The surface this binder covers on a Rhodococcus anti-sigma factor antagonist is a largely hydrophobic patch, formed by two helices and the loops beside them, with charged side chains around its rim.

The target's sequence is: MTVPQRIAAQVDSVPSGWSARPIRSDIPAERVVGAEFSAQKIEPDLVWIDVRGEIDIRNAHALHAFTHRQLEESIRMVVDLGAVEFFGAAGLSVFDDLDERARALNVRWALLSGRPVERLLRVADATIASKACRTREAALAALARVK

The starting design is an 88-residue minibinder: MSREERIDRLLDEAFEELKEILPDVPEEDIEIMVEVAKAEAKRLGLGGRRVKDRLIRRIRENVGKDVNPLRTQAEVLDEVYEEEEAEQ

Predicted complex (target, then binder):
């Protein structure tokens, strides 16, 4: 079939458009050893961080820096690890001070865990576990606008 | 015995020791820790002996402290990685 393919995904800024593809990423993708990070606003005040590849000691610091920079960009944030192929214990450093900084900046955030991360959540500290969602719908519901 | 098989064997030995060191941690959580350590050591090409010995020592040192053993594991793997990179 001949559906046109765009370089950048489409973004539906309405919550009912959760299944819609993002329009494009306004934040440059960052490629590091073993992984790639990207971010895009799927609503004017919601940034979605997409992480692909493998997270380990080679790149955990870069993901930490990338994620923390996004706190300045919106009042709602999703860290989406659903496409991560491997998540080592070093990856937990990504969350160091994240909740504290998010609260200081009045940013609400959620973690979309994938299968590699779900295994670690059983031993992860309560801060990480309290933010974890298993589906995109759950992550969006957790960050729904109040009032 | 391949490098990966040696990592598996040594970290299976670590699993048995960790069950004794961390009797209040569910066995399945220790299994998760060990499987992640195996996979990371293989991906990074780390020496299984160094990983095992340091992991056991550091976790034993942290018994009774308010320290998550998975965080201890992350620190150990970071240290071993940096040491082995410096040796190249």
């Amino acid at each position: 079939m001949t559906v046109p393919q765009r370089i950048a995904a489409q973004v539906d800024s309405v919550p009912s458009g959760w299944s819609a593809r993002p329009i494009r990423s306004d934040i440059p993708a960052e490629r590091v050893v073993g992984a790639e990070f990207s971010a895009q606003k799927i609503e004017p005040d919601l940034v979605w961080i997409d992480v692909r590849g493998e997270i380990d000691i080679r790149n955990a610091h870069a993901l930490h820096a990338f994620t923390h920079r996004q706190l300045e960009e919106s009042i709602r944030m999703v860290v989406d690890l659903g496409a991560v192929e491997f998540f080592g214990a070093a990856g937990l450093s990504v969350f160091d001070d994240l909740d504290e900084r998010a609260r200081a900046l009045n940013v609400r955030w959620a973690l979309l865990s994938g299968r590699p991360v779900e295994r670690l959540l059983r031993v992860a500290d309560a801060t990480i576990a309290s933010k974890a969602c298993r589906t995109r719908e759950a992550a969006l519901a957790a960050l729904a606008r109040v009032k | 015995m391949s490098r990966e098989e040696r990592i598996d064997r040594l970290l299976d030995e670590a699993f048995e020791e960790l069950k004794e060191i961390l009797p209040d941690v569910p066995e399945e959580d220790i299994e998760i820790m060990v499987e992640v350590a195996k996979a990371e050591a293989k991906r990074l090409g780390l020496g299984g002996r160094r990983v095992k010995d340091r992991l056991i020592r550091r976790i034993r040192e942290n018994v009774g402290k308010d320290v998550n053993p998975l965080r201890t594991q992350a620190e150990v793997l970071d240290e071993v990685y940096e040491e082995e990179e410096a040796e190249q």

Its second helix runs from the target's Arg122 and Val123, past Phe86 and Gly88, to the target loop carrying Ile57 and Arg58. Its fourth helix covers the target's Ala89 and Leu92 and reaches the same loop. All structures and outcomes here come from computation, not from experiment. Each candidate is built on the best design so far, the baseline, and compared with it.

The first candidate is E35R+L44K+Y81R. The binder's Glu35 forms a salt bridge with target Arg119, while Leu44 and Tyr81 both rest against target Ile57 and Arg58. As far as predicted binding goes, the combination is highly detrimental. The binder has no reliable placement. Adding positive charges near target arginines probably causes repulsion, though no single mutation can be blamed.

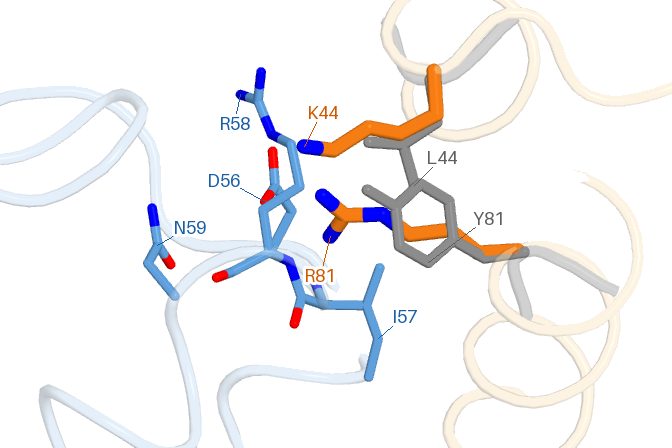
Y81R and L44K, overlaid on the baseline pose near target Ile57 and Arg58, with old side chains in gray, new ones in orange and target residues in blue. Dashes in these pictures mark polar contacts in a single prediction; a bond that most other predictions lack is treated as absent in the text.

I32R replaces a binder isoleucine that lies against target Arg119 and Arg122. Its computed effect on binding is strongly unfavorable. No convincing complex emerges. Isoleucine can nestle against the hydrocarbon stems of arginines, whereas another arginine would likely repel their charged tips.

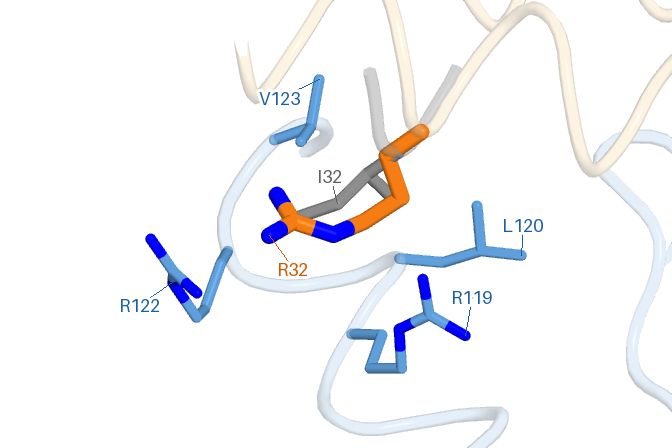
I32R beside target Arg119, Leu120, Arg122 and Val123.

N68H changes a binder loop residue that hydrogen bonds to the backbone of target Val123. When it is introduced, predicted binding improves, and this candidate becomes the baseline. His68 keeps the hydrogen bond and also presses against target Val123 and Ala124. The ring's extra packing seems to outweigh two losses elsewhere: binder Glu40's hydrogen bond to target Ala89 and binder Arg71's salt bridge with target Asp125.

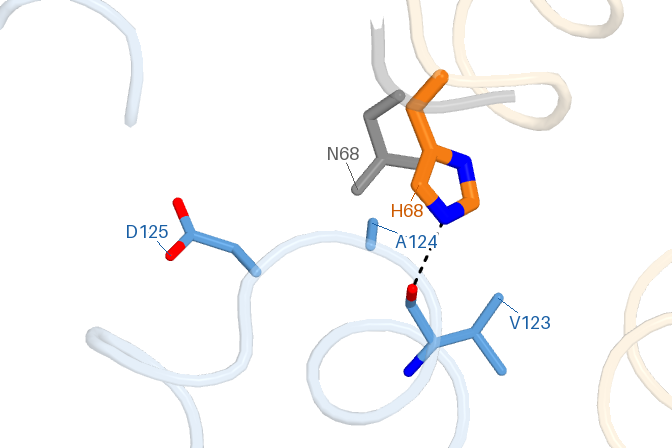
N68H beside target Val123, Ala124 and Asp125.

Next comes I32E+H68V+R71V. In the baseline, binder Ile32 touches target Val123, His68 holds target Val123 and Ala124, and Arg71 lies on target Leu92 while pairing with Asp96. The variant is predicted to bind far less strongly than the baseline. Its position is uncertain, and plausible causes include a charge at a hydrophobic contact, the missing ring and the missing salt bridge.

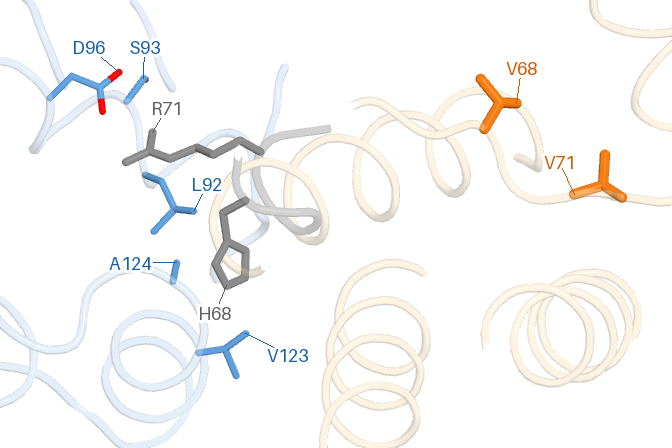
H68V and R71V, overlaid on the baseline pose near target Leu92, Asp96, Val123 and Ala124.

M33Y alters a methionine on the binder's second helix that only grazes target Val123. Put simply, the binder is expected to stick much less tightly. It adopts a different pose, in which Tyr33 makes no lasting contact with the target. Perhaps the rigid ring cannot fit where a flexible methionine does, but the contacts alone do not explain the loss.

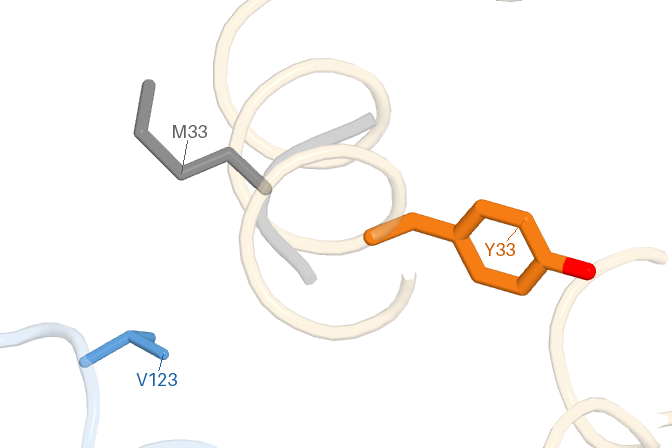
M33Y near target Val123.

L44E puts an acid in place of the binder leucine that leans on target Ile57 and Arg58. The prediction is much weaker binding than the baseline's. Although glutamate could in principle pair with that arginine, no dependable pose appears. The cost may come from placing a charge against the target's hydrophobic Ile57 and near its acidic Asp56.

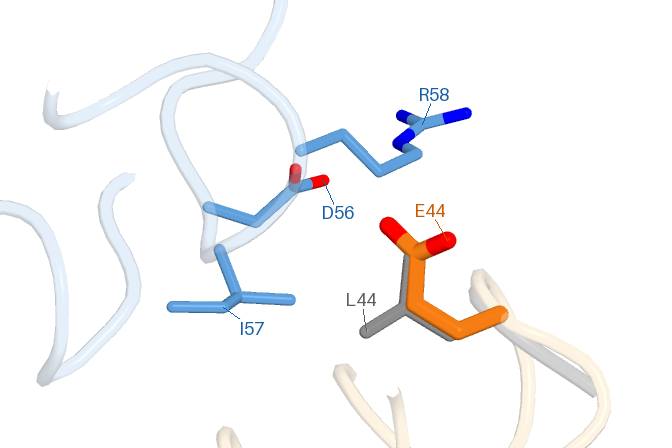
L44E, overlaid on the baseline pose near target Asp56, Ile57 and Arg58.

E40Y swaps out a glutamate on the binder's second helix that touches target Asp56 and Phe86 and hydrogen bonds to the backbone of target Ile57. For modelled binding, the mutation is severely detrimental. The binder finds no clear seat. A carboxylate is a good acceptor for backbone amides, and a bulky tyrosine probably cannot reproduce that fit.

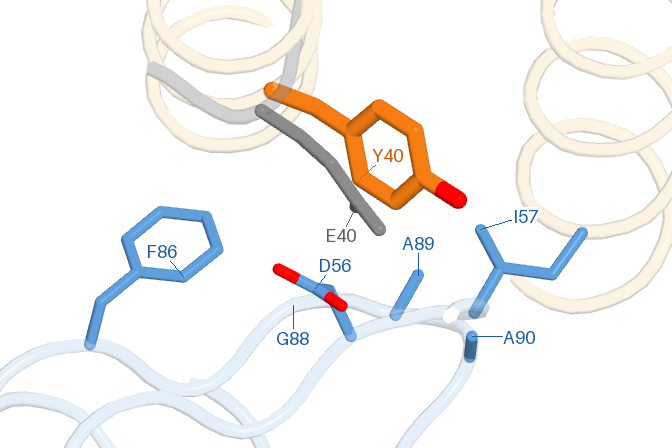
E40Y among target Asp56, Ile57, Phe86, Gly88, Ala89 and Ala90.

I32G removes the binder side chain that sits against target Val123. The calculated effect on binding is very unfavorable. The resulting complex is poorly defined. Glycine offers no packing and tends to loosen a helix, and together with the arginine result this suggests that position 32 needs hydrophobic bulk.

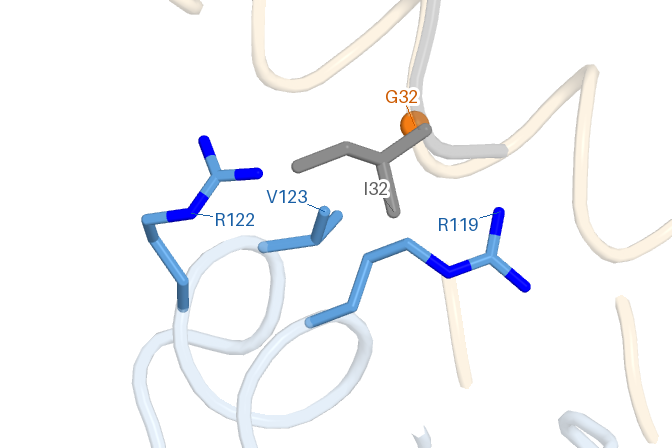
I32G beside target Arg119, Arg122 and Val123.

L44A shortens the binder leucine lying on target Ile57 and Arg58. With this mutation in place, computed binding improves, and it joins N68H in the baseline. Ala44 touches only target Arg58, but binder Glu40 gains packing against target Ile57 and Gly88, and binder Asp29 gains a salt bridge with target Arg122. A small, uncharged side chain may let the whole helix settle more snugly.

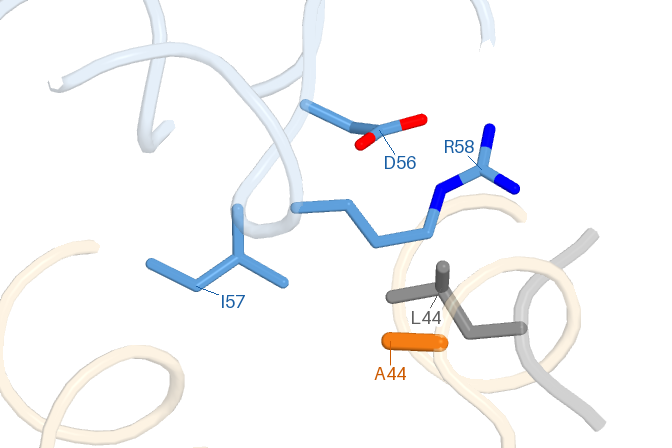
L44A beside target Asp56, Ile57 and Arg58.

A39G+T72I+D78L spans both contact helices. Binder Ala39 rests on target Phe86, Thr72 has no persistent partner on the target, and Asp78 lies against target Ile57. In the model, this variant binds more strongly than the baseline, so all three mutations are carried forward.

Leu78 now meets target Ile57, Gly39 only brushes target Phe86, and Ile72 still has no regular target contact. Elsewhere, binder Val36 picks up target Leu120, binder Ile32 loses its contact with target Arg119, and binder Arg43 no longer sits close to the like charge of target Arg58. Giving an isoleucine a hydrophobic neighbor in place of an acid is an appealing explanation, but no candidate isolates that change.

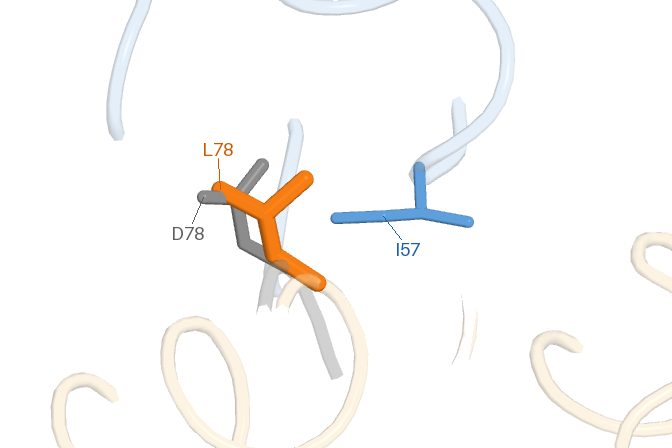
D78L beside target Ile57.

R43I replaces a binder arginine that forms a salt bridge with target Glu54, lies on target Phe86 and shares a backbone hydrogen bond with target Arg58. In short, the binder is predicted to stick about as before, and the baseline stays. Ile43 makes packing contacts with all three target residues, which may compensate for the lost polar bonds.

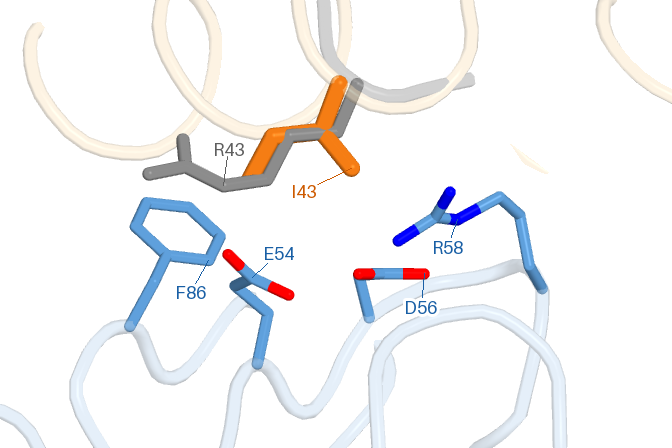
R43I among target Glu54, Asp56, Arg58 and Phe86.

Another candidate is E40K+A44D+R71N. By now, binder Glu40 hydrogen bonds to the target backbone at Ile57, Ala89 and Ala90. Binder Ala44 touches target Arg58, and Arg71 meets target Leu92 and Asp96. The computed verdict is greatly weakened binding relative to the baseline. No trustworthy pose remains. Lysine's side chain cannot accept those hydrogen bonds, and Asp44 puts an acid where glutamate has already fared badly, so either could contribute.

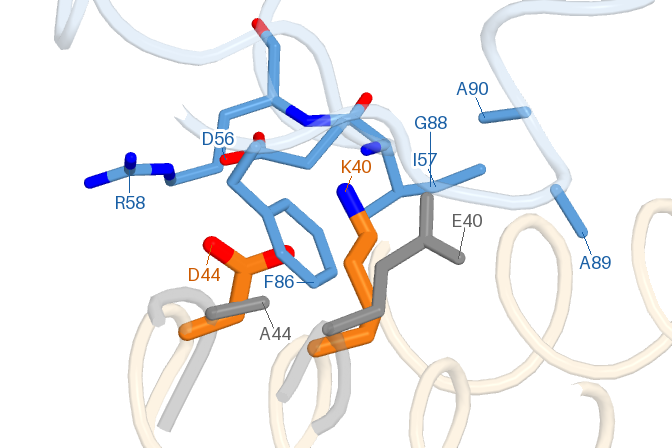
E40K and A44D, overlaid on the baseline pose near target Ile57, Arg58, Phe86, Ala89 and Ala90.

R43Q+A44L+L78I changes the binder's arginine at target Glu54 and Phe86, its alanine at target Arg58 and its leucine at target Ile57. Where predicted binding is concerned, the set is sharply detrimental. Gln43 keeps only a hydrogen bond to target Glu54, Leu44 again covers target Ile57 and Arg58, and Ile78 still touches Ile57. Binder Glu40 loses its bond to the backbone of target Ala90. The restored leucine may prop the helix away, consistent with the gain from L44A, but the other mutations could matter too.

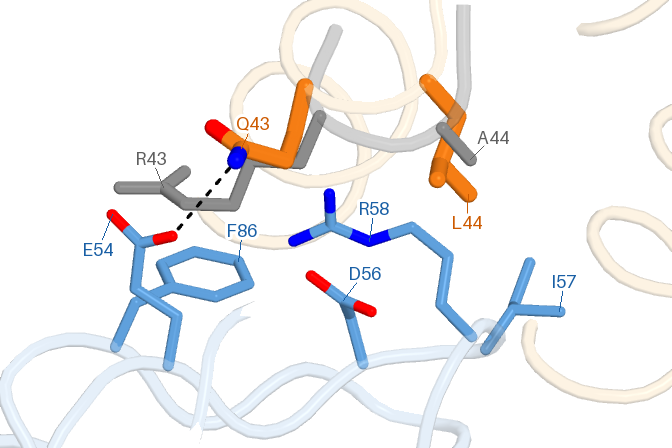
R43Q and A44L among target Glu54, Ile57, Arg58 and Phe86.

A74S adds a hydroxyl to an alanine on the binder's fourth helix that faces target Ala89. Its expected effect on binding is essentially nil, and the baseline keeps alanine. Ser74 preserves the contact and adds a hydrogen bond to that target residue's backbone. The new bond may only repay the cost of taking the hydroxyl out of water.

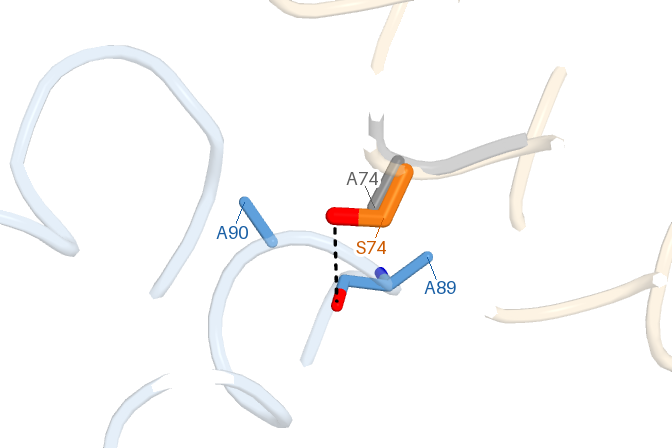
A74S beside target Ala89 and Ala90.

E35R, this time alone, reverses the charge of the binder glutamate paired with target Arg119. When it is introduced, modelled binding is left essentially unchanged, and it is not adopted. Arg35 sits near a like charge, while binder Ile32 regains contact with target Arg119. This salt bridge apparently matters little, as is common where water can reach. That hints that the first candidate's trouble owes more to L44K or Y81R, although the baseline differs.

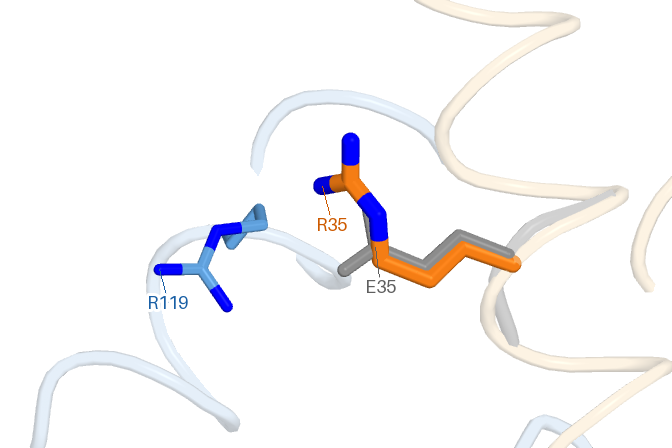
E35R beside target Arg119.

R71A trims the binder arginine that lies across target Leu92 and pairs with target Asp96. The predictions suggest that this variant binds about as strongly as the baseline, which is retained. Ala71 makes no sustained target contact, and binder Ala44 loses touch with target Arg58. Here too a salt bridge seems dispensable, so the earlier combinations involving position 71 probably suffer mainly from their other mutations.

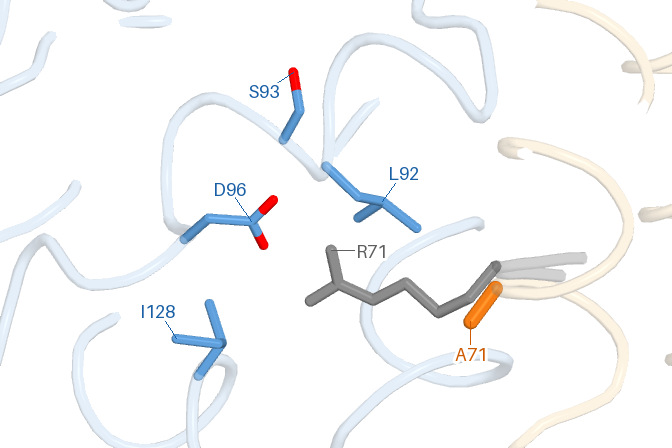
R71A near target Leu92, Ser93, Asp96 and Ile128.

The best design overall carries A39G+L44A+N68H+T72I+D78L. It is predicted to bind far better than the starting design, with a confidently modelled interface.

Its sequence is: MSREERIDRLLDEAFEELKEILPDVPEEDIEIMVEVAKGEAKRAGLGGRRVKDRLIRRIRENVGKDVHPLRIQAEVLLEVYEEEEAEQ

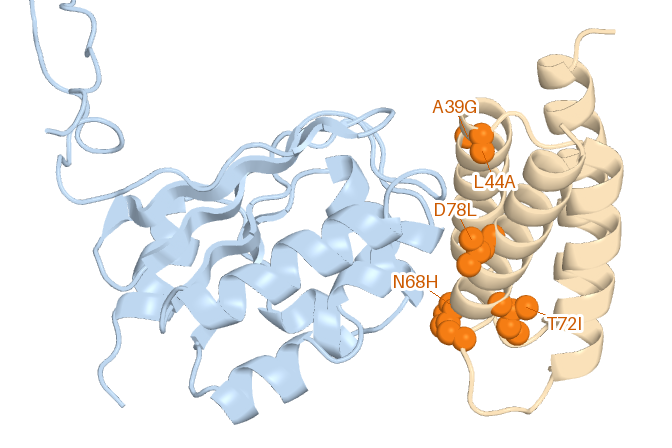
The whole final complex, with the target in pale blue, the binder in pale orange and side chains that differ from the start as orange spheres.

The predictions favor a binder with one well-placed polar anchor amid close, mostly hydrophobic packing. The anchor is binder Glu40, hydrogen bonded to the target backbone at Ile57, Ala89 and Ala90. Around it, they favor a hydrophobic side chain at binder position 32 against target Val123, a histidine at 68 against target Val123 and Ala124, and a small, uncharged residue at 44. Binder Leu78 on target Ile57 belongs to a favorable combination. The binder's Val36, Leu70 and Tyr81 complete the packing, though none is tested alone.

The salt bridges made by binder positions 35, 43 and 71 look negotiable, at least one at a time, and position 74 accepts alanine or serine. What the predictions advise against is replacing Glu40 with a bulky or positive residue, putting a charge or glycine at 32, placing tyrosine at 33, and adding charge or bulk at 44.